Side-chain replacements in an antibody against a single-stranded DNA-binding protein

The target, a single-stranded DNA-binding protein from Synechococcales: MTASITLVGRAATPLAAVFYESGSVRVTFAVTINRRRFGGPSEPFFLELWGKPAQRAHDEVQLGALIGVVGDLRMQDGKPWILVDRLEVLCAPCSDAAEVA

The starting antibody Fv: VH: EVQLQESGPSLVKPSQTLSLTCSVTGDSITDFDWSWIRKFPGNKLEYMGYIDYEGKTAYHPSLKSRISITRDTSKNQYYLQLNSVTTEDTATYYCARYNFHYWGQGTSVTVSS VL: DIVLTQSPATLSVTPGDSVSLSCRASQSVSNELHWYQQKSHESPRLLIKYASTRASGIPSRFSGSGSGTDFTLSINSVETEDFGMYFCQQILSSPVTFGGGTKLEIK

Predicted complex (target, then binder):
């Protein structure tokens, strides 16, 4: 039905949060995987977050932060989107580059 | 993959309490918000309410006096109770994750003497 | 409650026809308007989210437009698998509400 994906990348856009009257929260932003050895960053993956992962992203993720996500990969209007199931903040944006691996 | 499945009685007598279970696999119910929706015989959809990832609830105002949504995190299930049912509560009942990408298959409930 | 009014209530068409379904909100819902298809004995299927974004796996013959209070779902060249109910939904204001539906049926 959908593909499951796990990736590590950096927040590439500011987070957009919507807080609904119901109390639900949605967060959207983009993440890129940097592959410097042969070129620049990958095309962005667009993230859609709801519930606890959304609140966590709103509270903890800054532009450039290194994050891990697990979710369902979906193609929407020709662009890769991830409906996120889990999010972990791995590193703050301005420190070491975990991407060297 | 996230899957939701409704279960419960298909027939309930008027004035009794309708009790339904939504069994969730592929997600922890403590990570997301979970909802109940029903479709009446005339194909009208009504959002009934939800339970959020912290266990807090919000209900449609028209149902607030009769509805209760609860959960059991150890079973990864959440529940609908609708008190004092009448024939007007005859519907197909769905559970769904709040983002509405994931729905159960629905369970038909008839309220009749 | 935000009332969503769908029109027409029923569309009778021949496969190959193109159709437009209307959803009008009693007050602005910005772009928080979503479209669902429901075939007999199935769950609702998300078609269009946020007024105009096609959900994953939805054929390109489906498209959505509009913002604020007036929204349109368009189906170019209806196929036999497209017959069924279509609902709009808003999530901006509590409670979440659905439109009354449009039945797309074979002529």
């Amino acid at each position: 039905m959908t593909a499951s994906i796990t990736l590590v990348g950096r927040a590439a856009t500011p987070l957009a949060a919507v807080f609904y009257e119901s109390g639900s929260v949605r967060v959207t932003f983009a993440v890129t995987i940097n592959r410097r050895r042969f070129g620049g960053p990958s095309e962005p993956f667009f993230l859609e977050l709801w519930g606890k992962p959304a609140q966590r992203a709103h509270d903890e993720v800054q532009l450039g932060a290194l994050i891990g996500v697990v979710g369902d990969l979906r193609m929407q209007d020709g662009k890769p989107w991830i409906l996120v199931d889990r999010l972990e903040v791995l590193c703050a944006p301005c420190s070491d580059a975990a991407e060297v691996a | 993959e996230v899957q939701l499945q409704e279960s419960g009685p298909s027939l309930v007598k008027p004035s009794q309490t309708l009790s339904l279970t939504c069994s969730v696999t592929g997600d922890s119910i403590t990570d997301f918000d979970w909802s109940w929706i029903r479709k009446f015989p005339g194909n009208k959809l009504e959002y009934m309410g939800y339970i959020d990832y912290e266990g807090k609830t919000a209900y449609h105002p028209s149902l607030k006096s009769r509805i209760s949504i609860t959960r059991d995190t150890s079973k990864n299930q959440y529940y609908l109770q609708l008190n004092s049912v009448t024939t007007e509560d005859t519907a197909t009942y769905y559970c769904a994750r709040y983002n509405f990408h994931y729905w159960g298959q629905g369970t038909s409930v008839t309220v009749s003497s | 409650d935000i009332v969503l009014t769908q029109s027409p209530a029923t569309l009778s068409v021949t496969p190959g026809d193109s159709v437009s379904l209307s959803c009008r909100a009693s007050q602005s819902v910005s772009n928080e308007l979503h479209w669902y298809q429901q075939k007999s004995h199935e769950s609702p299927r998300l078609l269009i989210k946020y007024a105009s974004t096609r959900a994953s796996g939805i054929p390109s013959r489906f498209s959505g437009s509009g913002s604020g209070t007036d929204f349109t779902l368009s189906i170019n060249s209806v196929e036999t698998e497209d017959f069924g109910m279509y609902f709009c939904q808003q999530i901006l204001s509590s409670p979440v509400t659905f439109g009354g539906g449009t039945k797309l049926e074979i002529k």

The site lay largely on strands bearing Y20, R26, E48, W50, L83 and D85, flanked by the E21–S22 loop and the helical K52 and P53. Antibody residues carry H: or L: for the heavy or light chain, each numbered sequentially; target residues have no prefix. All structures were modeled, and every binding effect is a prediction drawn from them.

The first candidate carried H:H101Y in CDR-H3, where histidine rested against L83. The replacement was predicted to help binding and entered the parent sequence. Tyrosine kept that contact, lay against E48 and hydrogen-bonded to it, probably because its longer reach brought a hydroxyl to the carboxylate.

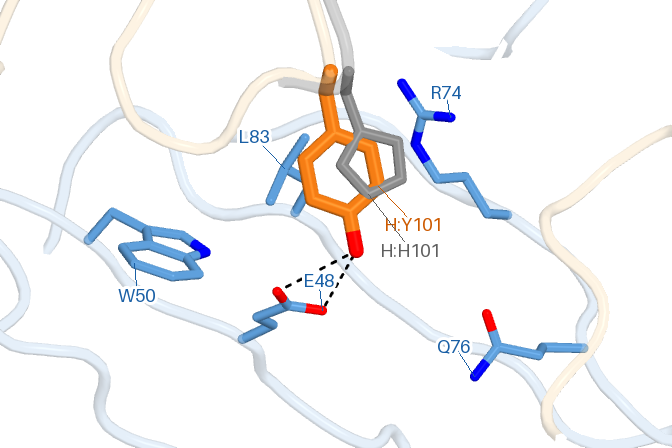
H:H101Y near E48 and L83, with the old side chain gray, the new one orange and target residues blue. Here and below, any dashes link polar atoms that lie close in one sampled model; only those that persist from model to model count as bonds in the text.

L:S94T altered a CDR-L3 serine that touched E21 and bonded to it through the main chain. Introduced into the parent sequence, it produced no net change in predicted binding and was not kept. Threonine preserved the bond and added one to the S22 backbone but lost close contact with E21, apparently an even exchange.

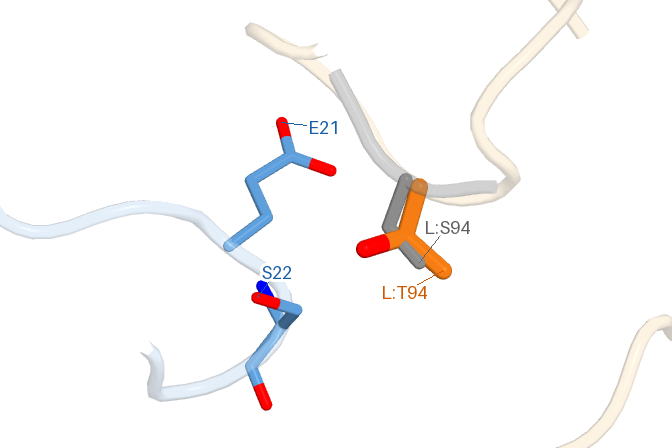
L:S94T beside E21 and S22.

L:R54Y replaced a CDR-L2 arginine that, in the parent's model, only grazed Q76 and D77. Predicted binding was essentially unchanged, and arginine stayed. Tyrosine was equally peripheral, suggesting that little depended on this position.

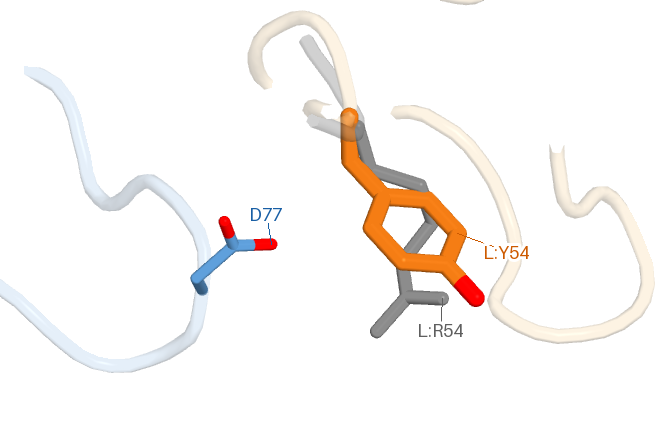
L:R54Y beside D77.

H:A58H + H:N99G changed a CDR-H2 alanine at the fringe of S22 and a CDR-H3 asparagine lying against W50. The pair appeared to help binding in the model, and both were carried forward. Histidine hydrogen-bonded to the S22 backbone, while glycine left W50 nearly untouched and H:F32 gained contact with it. Either the new bond or the freed space could have been responsible.

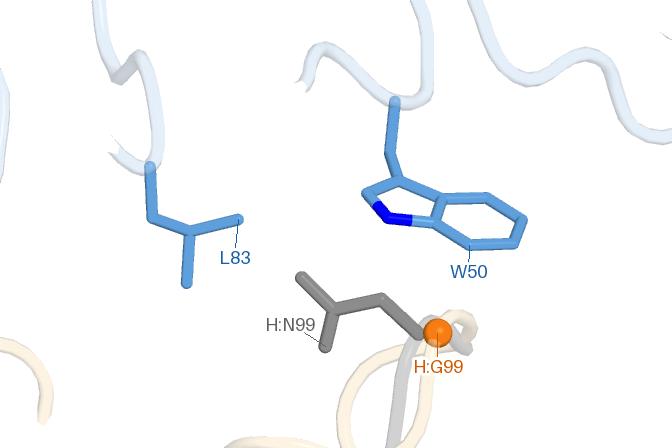
H:N99G near W50 and L83.

H:Y101R removed the tyrosine that bonded to E48 and leaned on L83. It produced a large loss in predicted binding and was rejected. Arginine still touched L83 but, instead of pairing with E48, lay against the positive R74. Charge repulsion probably compounded the lost hydrogen bond.

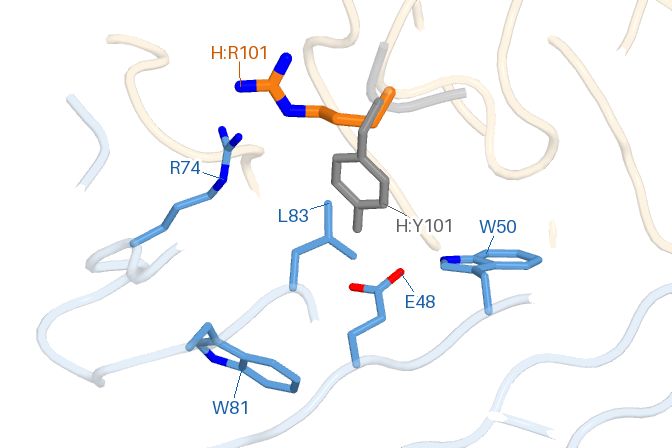
H:Y101R among E48, R74 and L83.

H:H58S replaced the histidine bonded to the S22 backbone. The variant was computed to bind about as well as the parent sequence, which retained histidine. Serine scarcely reached S22, so that bond seemed dispensable. This pointed toward H:N99G as the source of the earlier gain, although it was never tested alone.

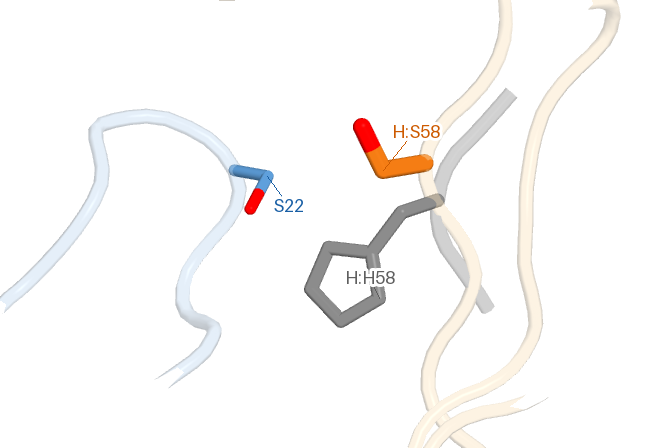
H:H58S beside S22.

H:F32Y added a hydroxyl to the CDR-H1 ring seated against W50, P53 and D85. It was predicted to hurt binding and was discarded. Tyrosine kept those contacts and hydrogen-bonded to the backbone of V84 and D85, so the contacts alone did not explain the loss. The enlarged ring may have been a strained fit.

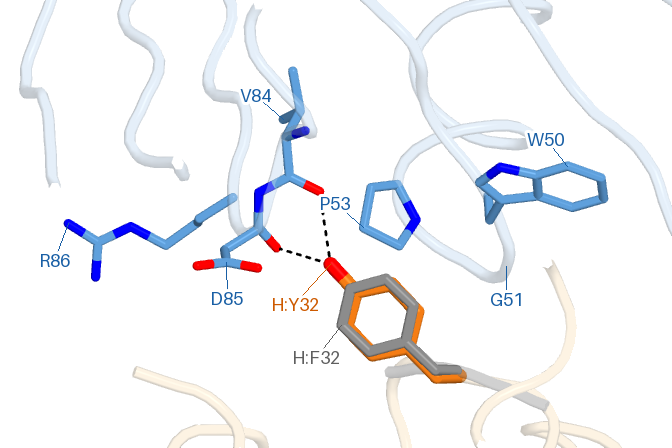
H:F32Y among W50, P53, V84 and D85.

H:Y53H + L:E32D changed a CDR-H2 tyrosine covering G51 and K52, and a CDR-L1 glutamate that hydrogen-bonded to Y20 and formed a salt bridge with R26. Together they produced a large drop in modeled binding, and neither was kept. Histidine still touched G51 and K52, while the shorter aspartate held Y20 but lost R26. The broken salt bridge was a plausible cause, though the smaller ring could also have contributed.

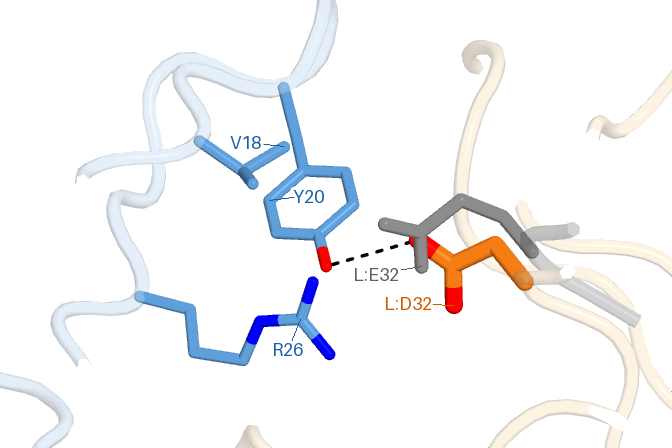
L:E32D near Y20 and R26.

H:F32Q removed the ring lying against W50, P53 and D85. Predicted binding improved, and glutamine joined the parent sequence. It gave up the ring's packing and hydrogen-bonded to the backbone of V84 and D85. Since tyrosine had reached the same backbone, the advantage probably lay in doing so with a slender, flexible side chain.

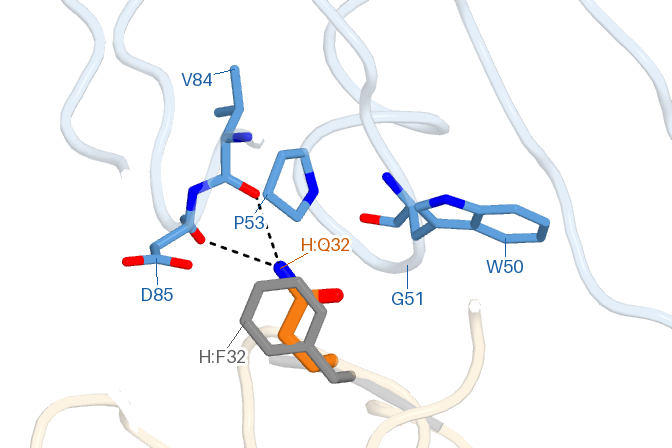
H:F32Q among W50, P53, V84 and D85.

H:Q32F + H:G99D exchanged that backbone-bonded glutamine and the glycine just short of W50. The pair seemed to hurt binding in the model and was dropped. Phenylalanine regained its packing at the expense of the hydrogen bonds, and aspartate pressed against W50. The reversion undid a known predicted gain, leaving aspartate's share unresolved by this candidate.

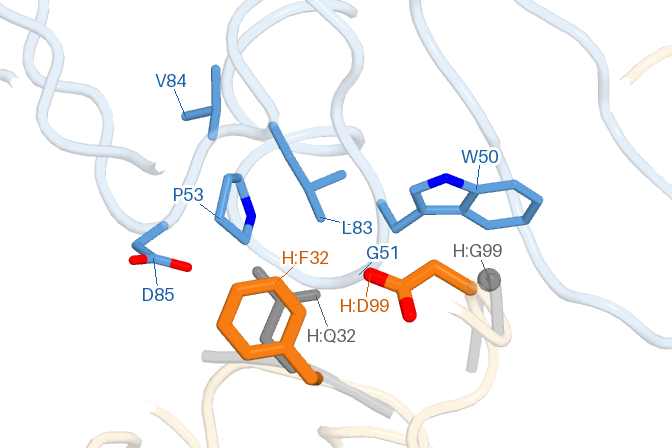
H:Q32F + H:G99D near W50, P53, V84 and D85.

H:Y98M + H:Y102F altered two CDR-H3 tyrosines. The former bonded to S22 and covered S24 and W50; the latter bonded to D72 and touched L83. The replacements produced no net change in predicted binding and were not adopted. Methionine only brushed S24 and W50, and phenylalanine retained just L83. Neither hydroxyl appeared essential, perhaps because water competes well for such bonds.

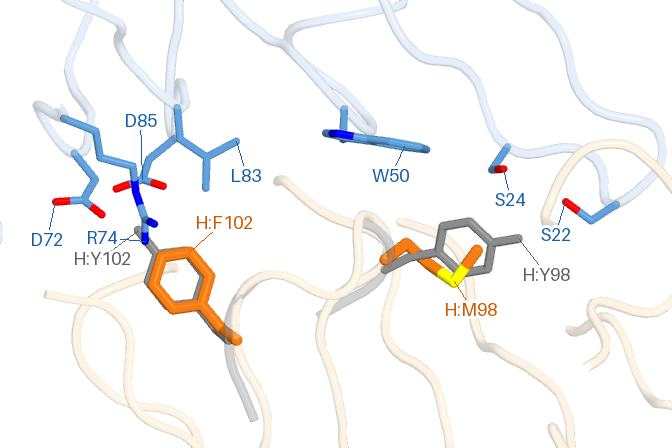
H:Y98M + H:Y102F near S22, W50, D72 and L83.

H:D27Q + H:D31R replaced two CDR-H1 aspartates, one close to the like-charged D85, the other joined backbone to backbone with K52. Computed binding was about the same, and the parent sequence stood. The new glutamine hydrogen-bonded to D85, and the arginine kept the K52 link and formed a salt bridge with D85. However, it also approached the positive R86, H:R97 lost its own bridge to D85, and H:Q32 shifted its backbone bonding to W50. Gains and losses presumably canceled.

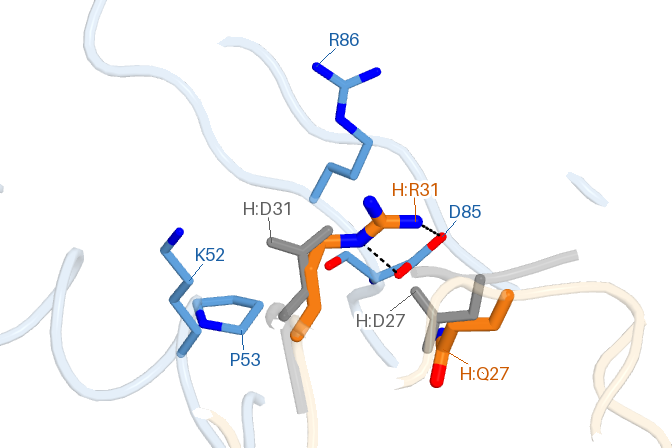
H:D27Q + H:D31R near K52, D85 and R86.

H:D33V changed a CDR-H1 aspartate making only marginal contact with S24 and G51. It was predicted to hurt binding and was rejected. Valine settled against S24, but H:Q32 traded its V84 and D85 bonds for one to W50, and H:Y50 lost its bond to the S22 backbone. The branched side chain may have unsettled its neighbors more than new contacts could repay.

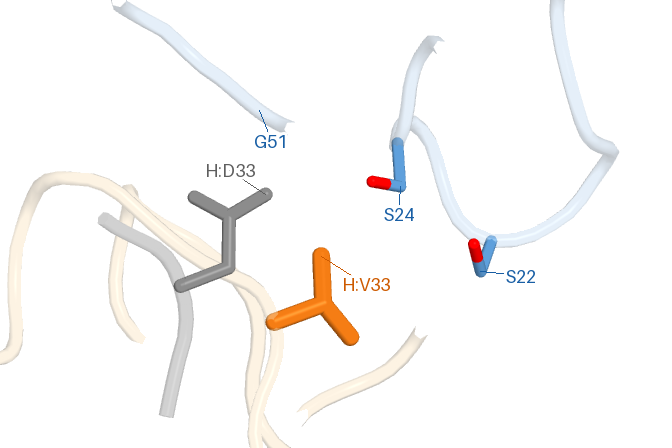
H:D33V near S22, S24 and G51.

H:Q32N + L:I91L changed the glutamine bonded to V84 and D85, and a CDR-L3 isoleucine against Y20 and W50. They produced a loss in predicted binding and were set aside. Leucine kept both aromatic partners, whereas asparagine reached the D85 backbone but not V84. The shorter amide was the likelier cause, though its effect was not isolated.

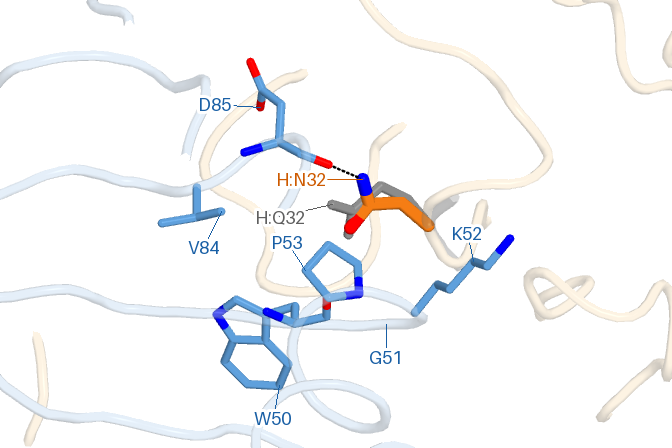
H:Q32N near V84 and D85.

H:G99D alone added a side chain where glycine had hardly touched W50. Predicted binding was impaired, and glycine remained. Aspartate lay against the tryptophan, as asparagine originally had. Both may have crowded it or shed water from a polar group without finding a bonding partner.

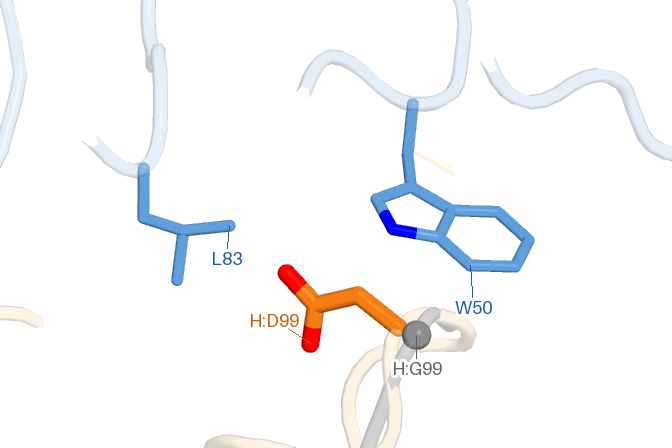
H:G99D near W50 and L83.

The best design combined H:F32Q + H:A58H + H:N99G + H:H101Y. It was predicted to bind far better than the starting antibody, with a confidently modeled interface.

Its sequence: VH: EVQLQESGPSLVKPSQTLSLTCSVTGDSITDQDWSWIRKFPGNKLEYMGYIDYEGKTHYHPSLKSRISITRDTSKNQYYLQLNSVTTEDTATYYCARYGFYYWGQGTSVTVSS VL: DIVLTQSPATLSVTPGDSVSLSCRASQSVSNELHWYQQKSHESPRLLIKYASTRASGIPSRFSGSGSGTDFTLSINSVETEDFGMYFCQQILSSPVTFGGGTKLEIK

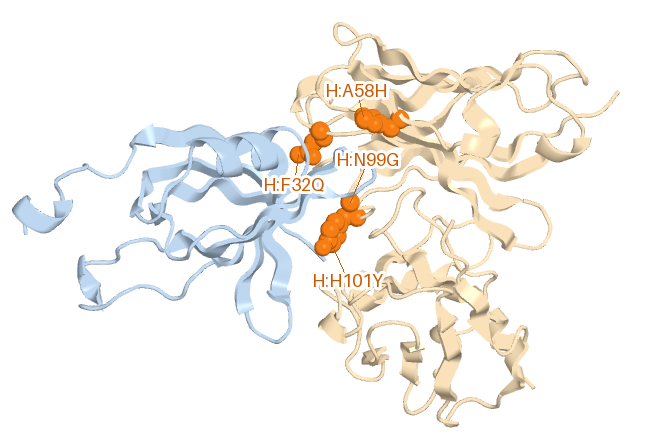
The final complex, with the target pale blue, the antibody pale orange and side chains differing from the start as orange spheres.

For this target, the predictions favored tyrosine at H:101 to span E48 and L83, glutamine at H:32 to reach the V84–D85 backbone, and glycine at H:99 to leave room beside W50. They supported keeping aspartate at H:33 and, on joint evidence only, tyrosine at H:53 and a glutamate at L:32 long enough to reach R26. Positions H:58, L:54 and L:94 tolerated the alternatives tried, as did the pairs H:27 with H:31 and H:98 with H:102. The choices to avoid were a positive charge at H:101 near R74, an aromatic ring at H:32, aspartate at H:99 and valine at H:33.